Biochemist: The target is a phage protein from Chlamydiia, possibly just one domain of it. Where does the minibinder sit?

Structural biologist: Across several strands and nearby loops, on a surface mixing aromatic and charged side chains. Nothing here is measured: the structures are predictions, and each outcome reflects how a model rates the interface.

Biochemist: The target sequence is: MENKFTWGDPVVIAKNAPLNFHPGEFASVCGFYKISSEEGAKEFQCKLGDWVYTVEFSDRSDIQIAELYLEKYDAK

The starting binder is: GVVIKSVEMYDTGGARIYAVRESNGDEIRVRARVRPGNRLEINLYSKRLNESRRVIAPLKPFSKEKVLKVVRKYLNEFVKELEEIEAAQ

Each mutant builds on the working design, the best so far. What does R54K do?

Structural biologist: Binder R54 lies against target Y33 and Q64, hydrogen bonding to both. The mutant ranks lower, with no reliable pose. Lysine keeps the charge, so arginine's broad, flat end may matter more here.

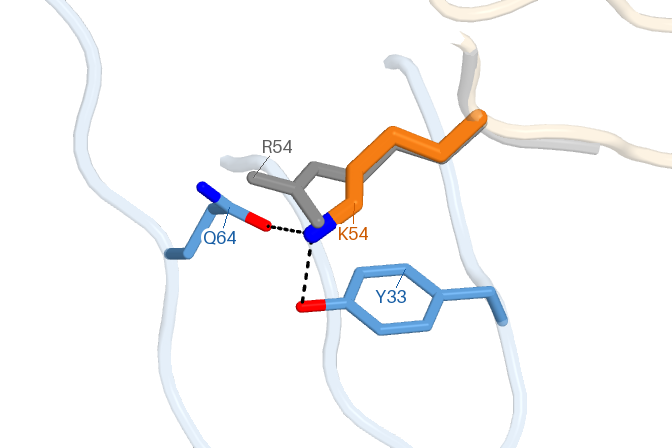
R54K beside target Y33 and Q64, with the old side chain gray, the new one orange and target residues blue. These views use one predicted model apiece and draw its polar contacts as dashes; only those that persist from model to model count as bonds in the text.

Biochemist: And R16Q, on the binder's second strand?

Structural biologist: R16 forms a salt bridge with target E56, close to the like-charged R60. The ranking holds steady. Glutamine makes no lasting contact and binder R31 loses some, but binder R33 picks up E56, perhaps compensating.

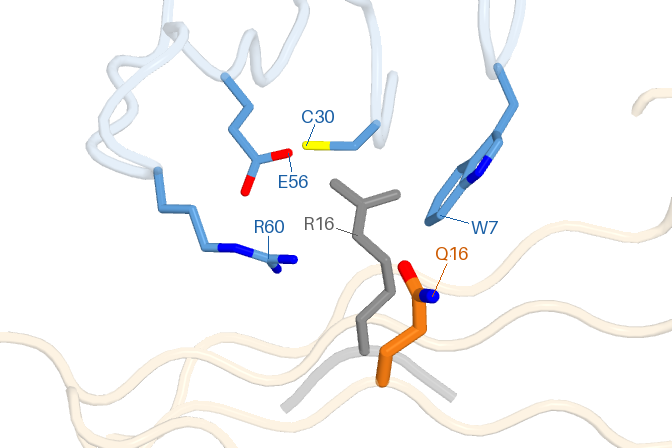
R16Q with target W7, C30, E56 and R60.

Biochemist: What about Y45F?

Structural biologist: Y45, on strand four, hydrogen bonds to target T6 and rests against W7 and F32. The rank is essentially unchanged. Phenylalanine keeps both aromatic contacts, suggesting the hydroxyl is dispensable here.

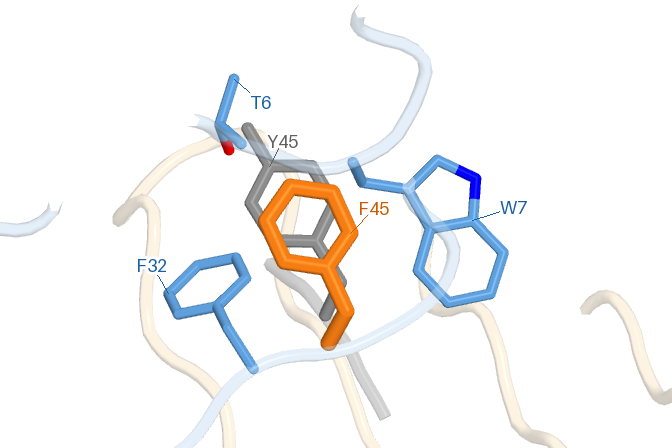
Y45F with target T6, W7 and F32.

Biochemist: Then Y45L+S52Y?

Structural biologist: Alongside Y45's contacts, S52 on strand five touches target F32 and hydrogen bonds to its backbone. This pair ranks lower and has no dependable placement. Losing one ring or crowding in another could be responsible.

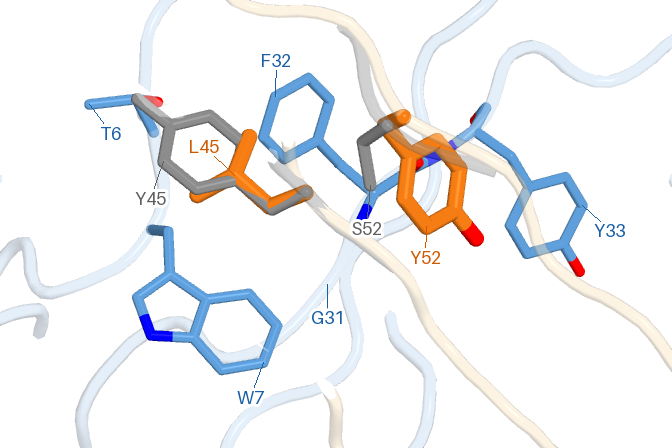
Y45L+S52Y laid onto the earlier pose, with target W7 and F32.

Biochemist: How does N43V fare?

Structural biologist: N43, on strand four, sits against target G31. Valine ranks lower, and the model cannot dock it convincingly. A branched, nonpolar side chain may fit this spot poorly.

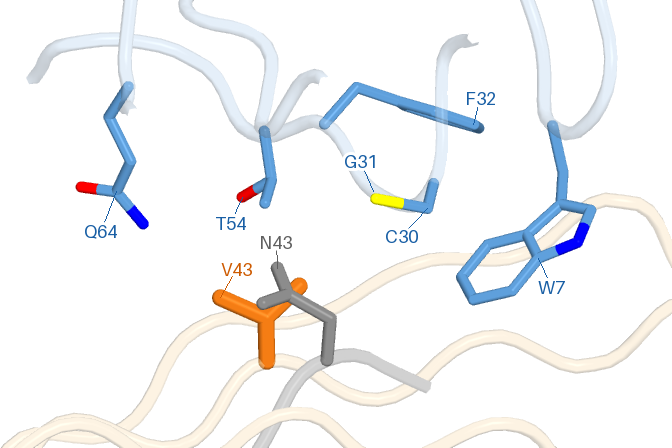
N43V with target C30, G31 and T54.

Biochemist: And R31Q, on strand three?

Structural biologist: Binder R31 touches target W7, C30 and D62, pairs with E56 and D62, and hydrogen bonds to R60's backbone. The mutant ranks about level. Glutamine retains C30 and hydrogen bonds to E56, while binder R33 gains a salt bridge to E56, possibly covering the loss.

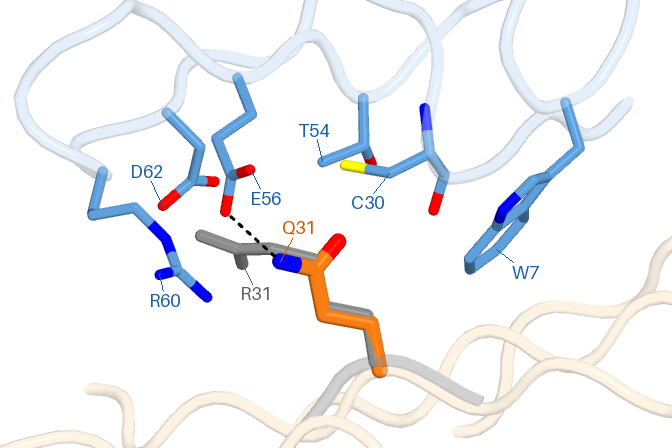
R31Q with target C30, E56 and D62.

Biochemist: What of its neighbor, with R33K?

Structural biologist: Binder R33 lies against target D62, forms a salt bridge with it and hydrogen bonds to R60's backbone. Lysine ranks higher, giving a new working design. Only its salt bridge survives, and binder R31 also lets go of that backbone, so the contacts don't explain the gain.

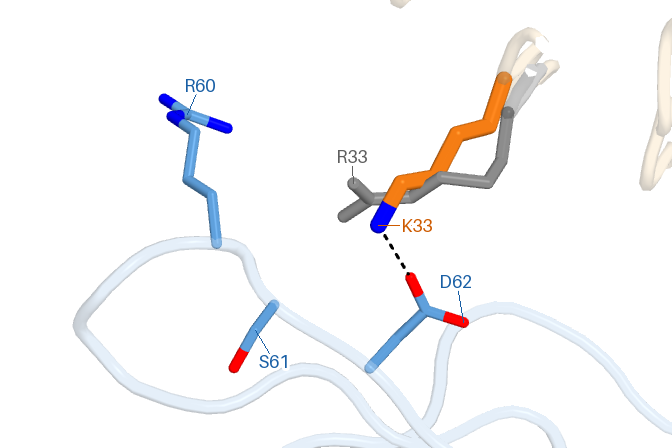
R33K with target R60, S61 and D62.

Biochemist: Suppose we take E8R+R29E+N43S?

Structural biologist: Binder E8 pairs with target R60, R29 leans on W7, and N43 meets G31. The triple ranks lower, without a trustworthy pose. Arginine at 8 could repel R60, though any of the three might be at fault.

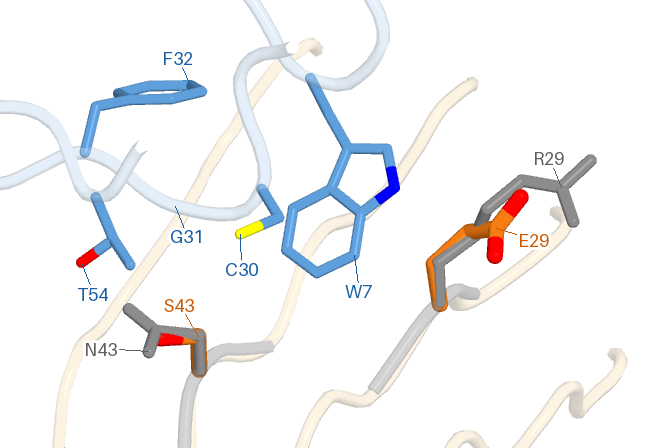
R29E and N43S with target W7 and G31.

Biochemist: And R16Y+R31Q+Y45L?

Structural biologist: Both arginines pair with target E56, R31 also with D62, and Y45 covers W7 and F32. This ranks far lower, and no clear pose emerges. R31Q was tolerated alone, but removing both of E56's charged partners and a ring may be too much.

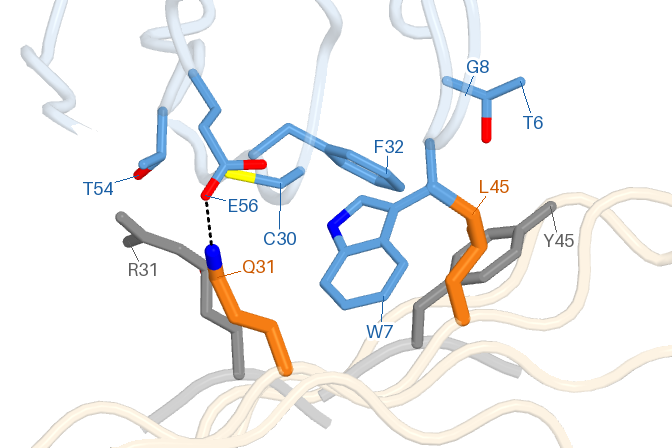
R31Q and Y45L with target W7, F32 and E56.

Biochemist: What happens with R29Y+R31Y+V34Y?

Structural biologist: All lie on strand three. Both arginines touch target W7, R31 also reaches C30, E56 and D62, and V34 has no regular partner. The mutant ranks higher and becomes the working design. Y29 stays on W7; Y31 contacts W7, C30, T54 and D62, hydrogen bonding to D62; Y34 remains uninvolved. Added aromatic packing plausibly helps, though no substitution is isolated.

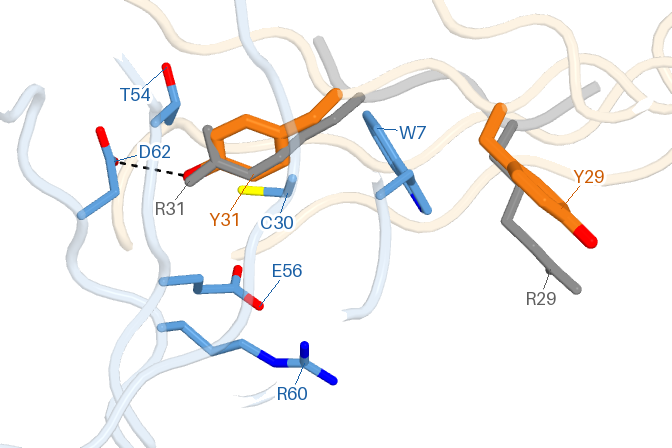
R29Y and R31Y with target W7, C30, T54 and D62.

Biochemist: From there, Y29D+S52P?

Structural biologist: Binder Y29 rests on target W7, and S52 holds F32's backbone. The pair ranks far lower, with its placement uncertain. Aspartate may be a poor partner for tryptophan's ring, but proline's share cannot be separated.

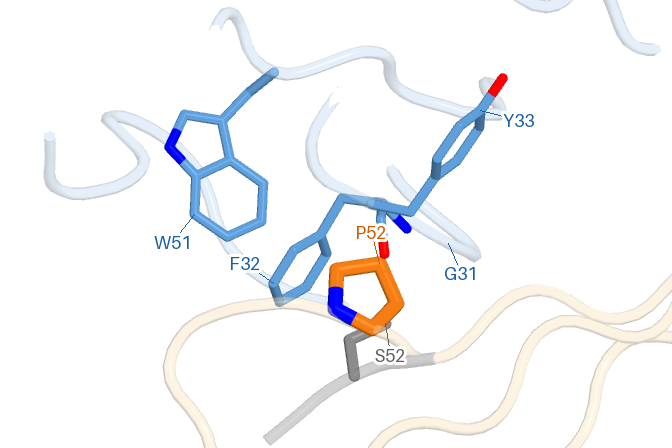
S52P laid onto the earlier pose, with target F32 and W51.

Biochemist: What does reverting with K33R do?

Structural biologist: K33 has its salt bridge to target D62. The ranking barely moves, so lysine stays. Arginine pairs with both D62 and E56 and regains R60's backbone, yet the extra contacts bring no evident benefit.

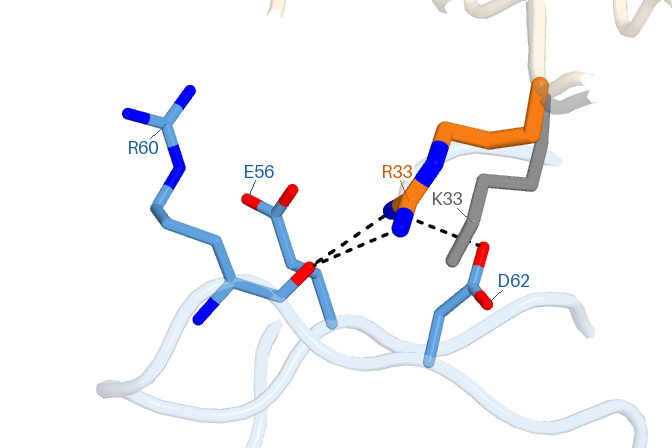
K33R with target E56, R60 and D62.

Biochemist: And K33Q+N50Y?

Structural biologist: K33 pairs with target D62, while N50, on strand five, hydrogen bonds to T6. Together they rank lower. Glutamine only grazes R60 and D62, and tyrosine finds no consistent partner. Either lost polar link could account for it.

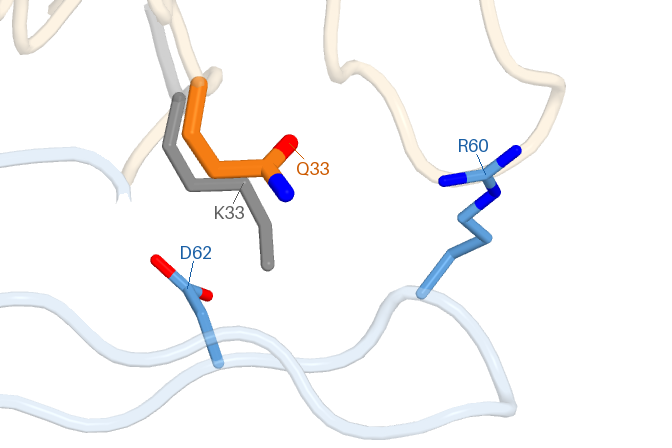
K33Q with target R60 and D62.

Biochemist: How about R16K+Y29N?

Structural biologist: R16 pairs with target E56, and Y29 touches W7. There is no real change in rank. Lysine keeps the salt bridge and asparagine still reaches W7, so position 29 apparently doesn't require a ring.

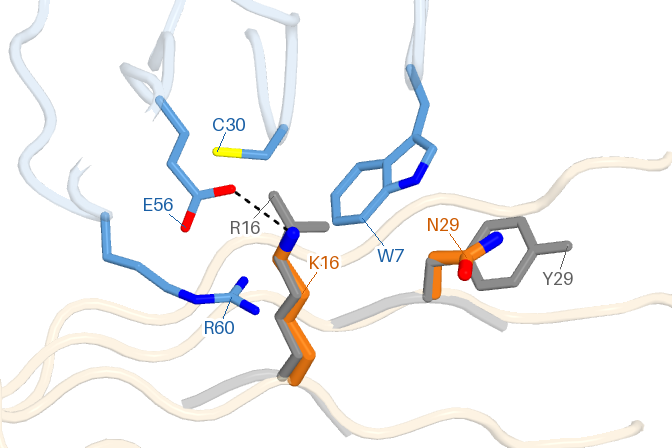
R16K+Y29N with target W7 and E56.

Biochemist: What comes of S52P+R54F?

Structural biologist: On strand five, S52 hydrogen bonds to target F32's backbone, and R54 to Y33 and Q64. This mutant ranks far higher and is the new working design. P52 nestles against target F32 and W51, F54 lies on Y33, and binder N43 gains a hydrogen bond to target T54. Nonpolar packing seems to suit this aromatic patch better than the lost hydrogen bonds, though the credit belongs to the pair.

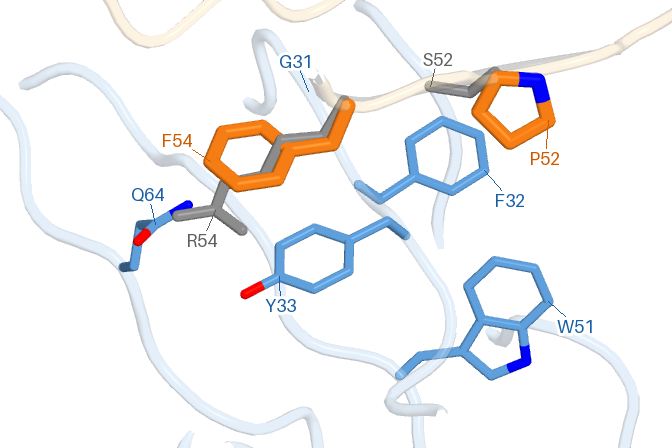
S52P+R54F with target F32, Y33 and W51.

Biochemist: And Y29L+E41Q+Y45F?

Structural biologist: Binder Y29 meets target W7, E41 just brushes Q64, and Y45 contacts T6, W7 and F32. The combination ranks far lower and lacks a credible pose. Y45F alone was neutral earlier, so the other substitutions or the new context may be responsible.

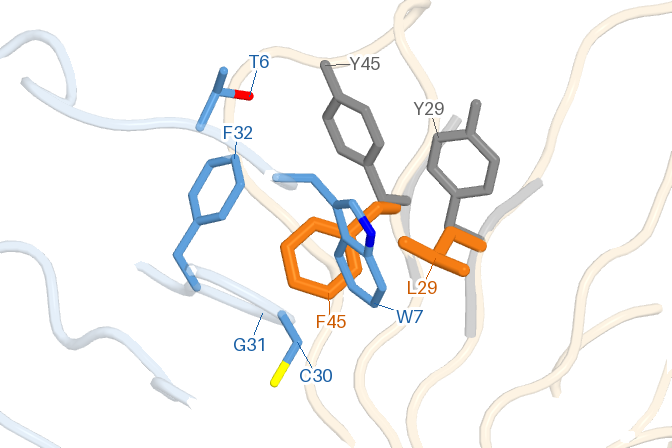
Y29L and Y45F laid onto the earlier pose, with target T6, W7 and F32.

Biochemist: What does K33R do in this background?

Structural biologist: K33 still pairs with target D62. The two rank about equally, and lysine is retained. Arginine keeps that salt bridge and adds a hydrogen bond to R60's backbone; either positive side chain seems adequate now.

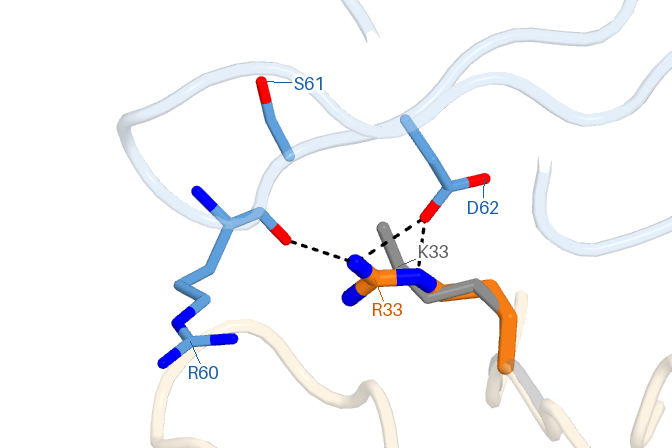
K33R with target R60, S61 and D62.

Biochemist: And R16M+N43T+Y45W?

Structural biologist: R16 pairs with target E56; N43 touches W7 and G31 and hydrogen bonds to T54; Y45 hydrogen bonds to T6 beside W7 and F32. The mutant ranks far lower. All three new residues touch W7, with threonine keeping G31 and tryptophan F32, but the salt bridge and both hydrogen bonds disappear. Packing apparently cannot replace them all.

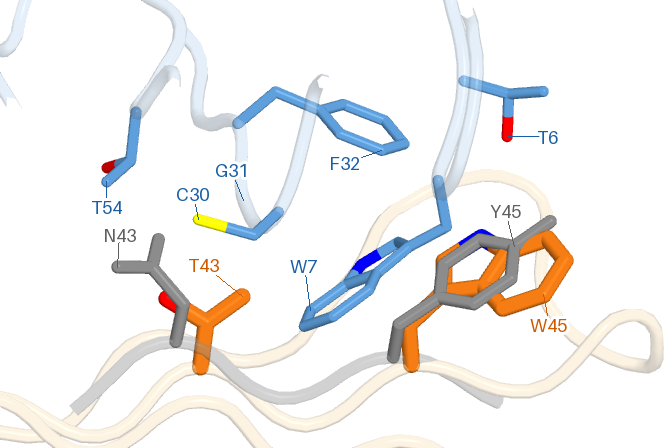
N43T and Y45W with target T6, W7, G31, F32 and T54.

Biochemist: Which design comes out best overall?

Structural biologist: The one carrying R29Y+R31Y+R33K+V34Y+S52P+R54F. It ranks far higher than the start, with a confidently predicted interface.

Its sequence is: GVVIKSVEMYDTGGARIYAVRESNGDEIYVYAKYRPGNRLEINLYSKRLNEPRFVIAPLKPFSKEKVLKVVRKYLNEFVKELEEIEAAQ

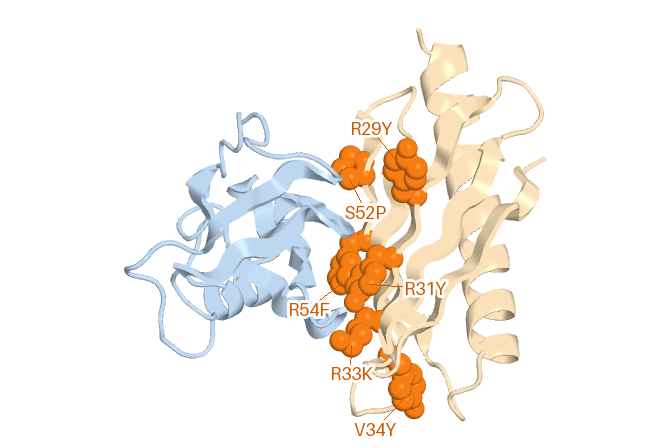
The final complex, target pale blue and binder pale orange, with side chains that differ from the start as orange spheres.

Biochemist: So what does this target want?

Structural biologist: The predictions favor covering its aromatic residues while keeping polar partners around them. On the binder, that means proline 52 with phenylalanine 54 against target F32, W51 and Y33; tyrosine 31 between W7 and D62; and tyrosine 45 over W7 and F32. Position 29 can meet W7 with tyrosine or asparagine.

They also favor asparagine at binder 43, by target G31 and T54, and lysine or arginine at 33 facing D62. In the best design, binder R35 also pairs with target D62, R16 with E56 and E8 with R60, while N50 hydrogen bonds to T6.

Avoid valine at 43 and lysine at 54, each unfavorable alone. Acids at 29, leucine at 45 and dropping several polar links together also look risky, though that evidence comes only from combined substitutions.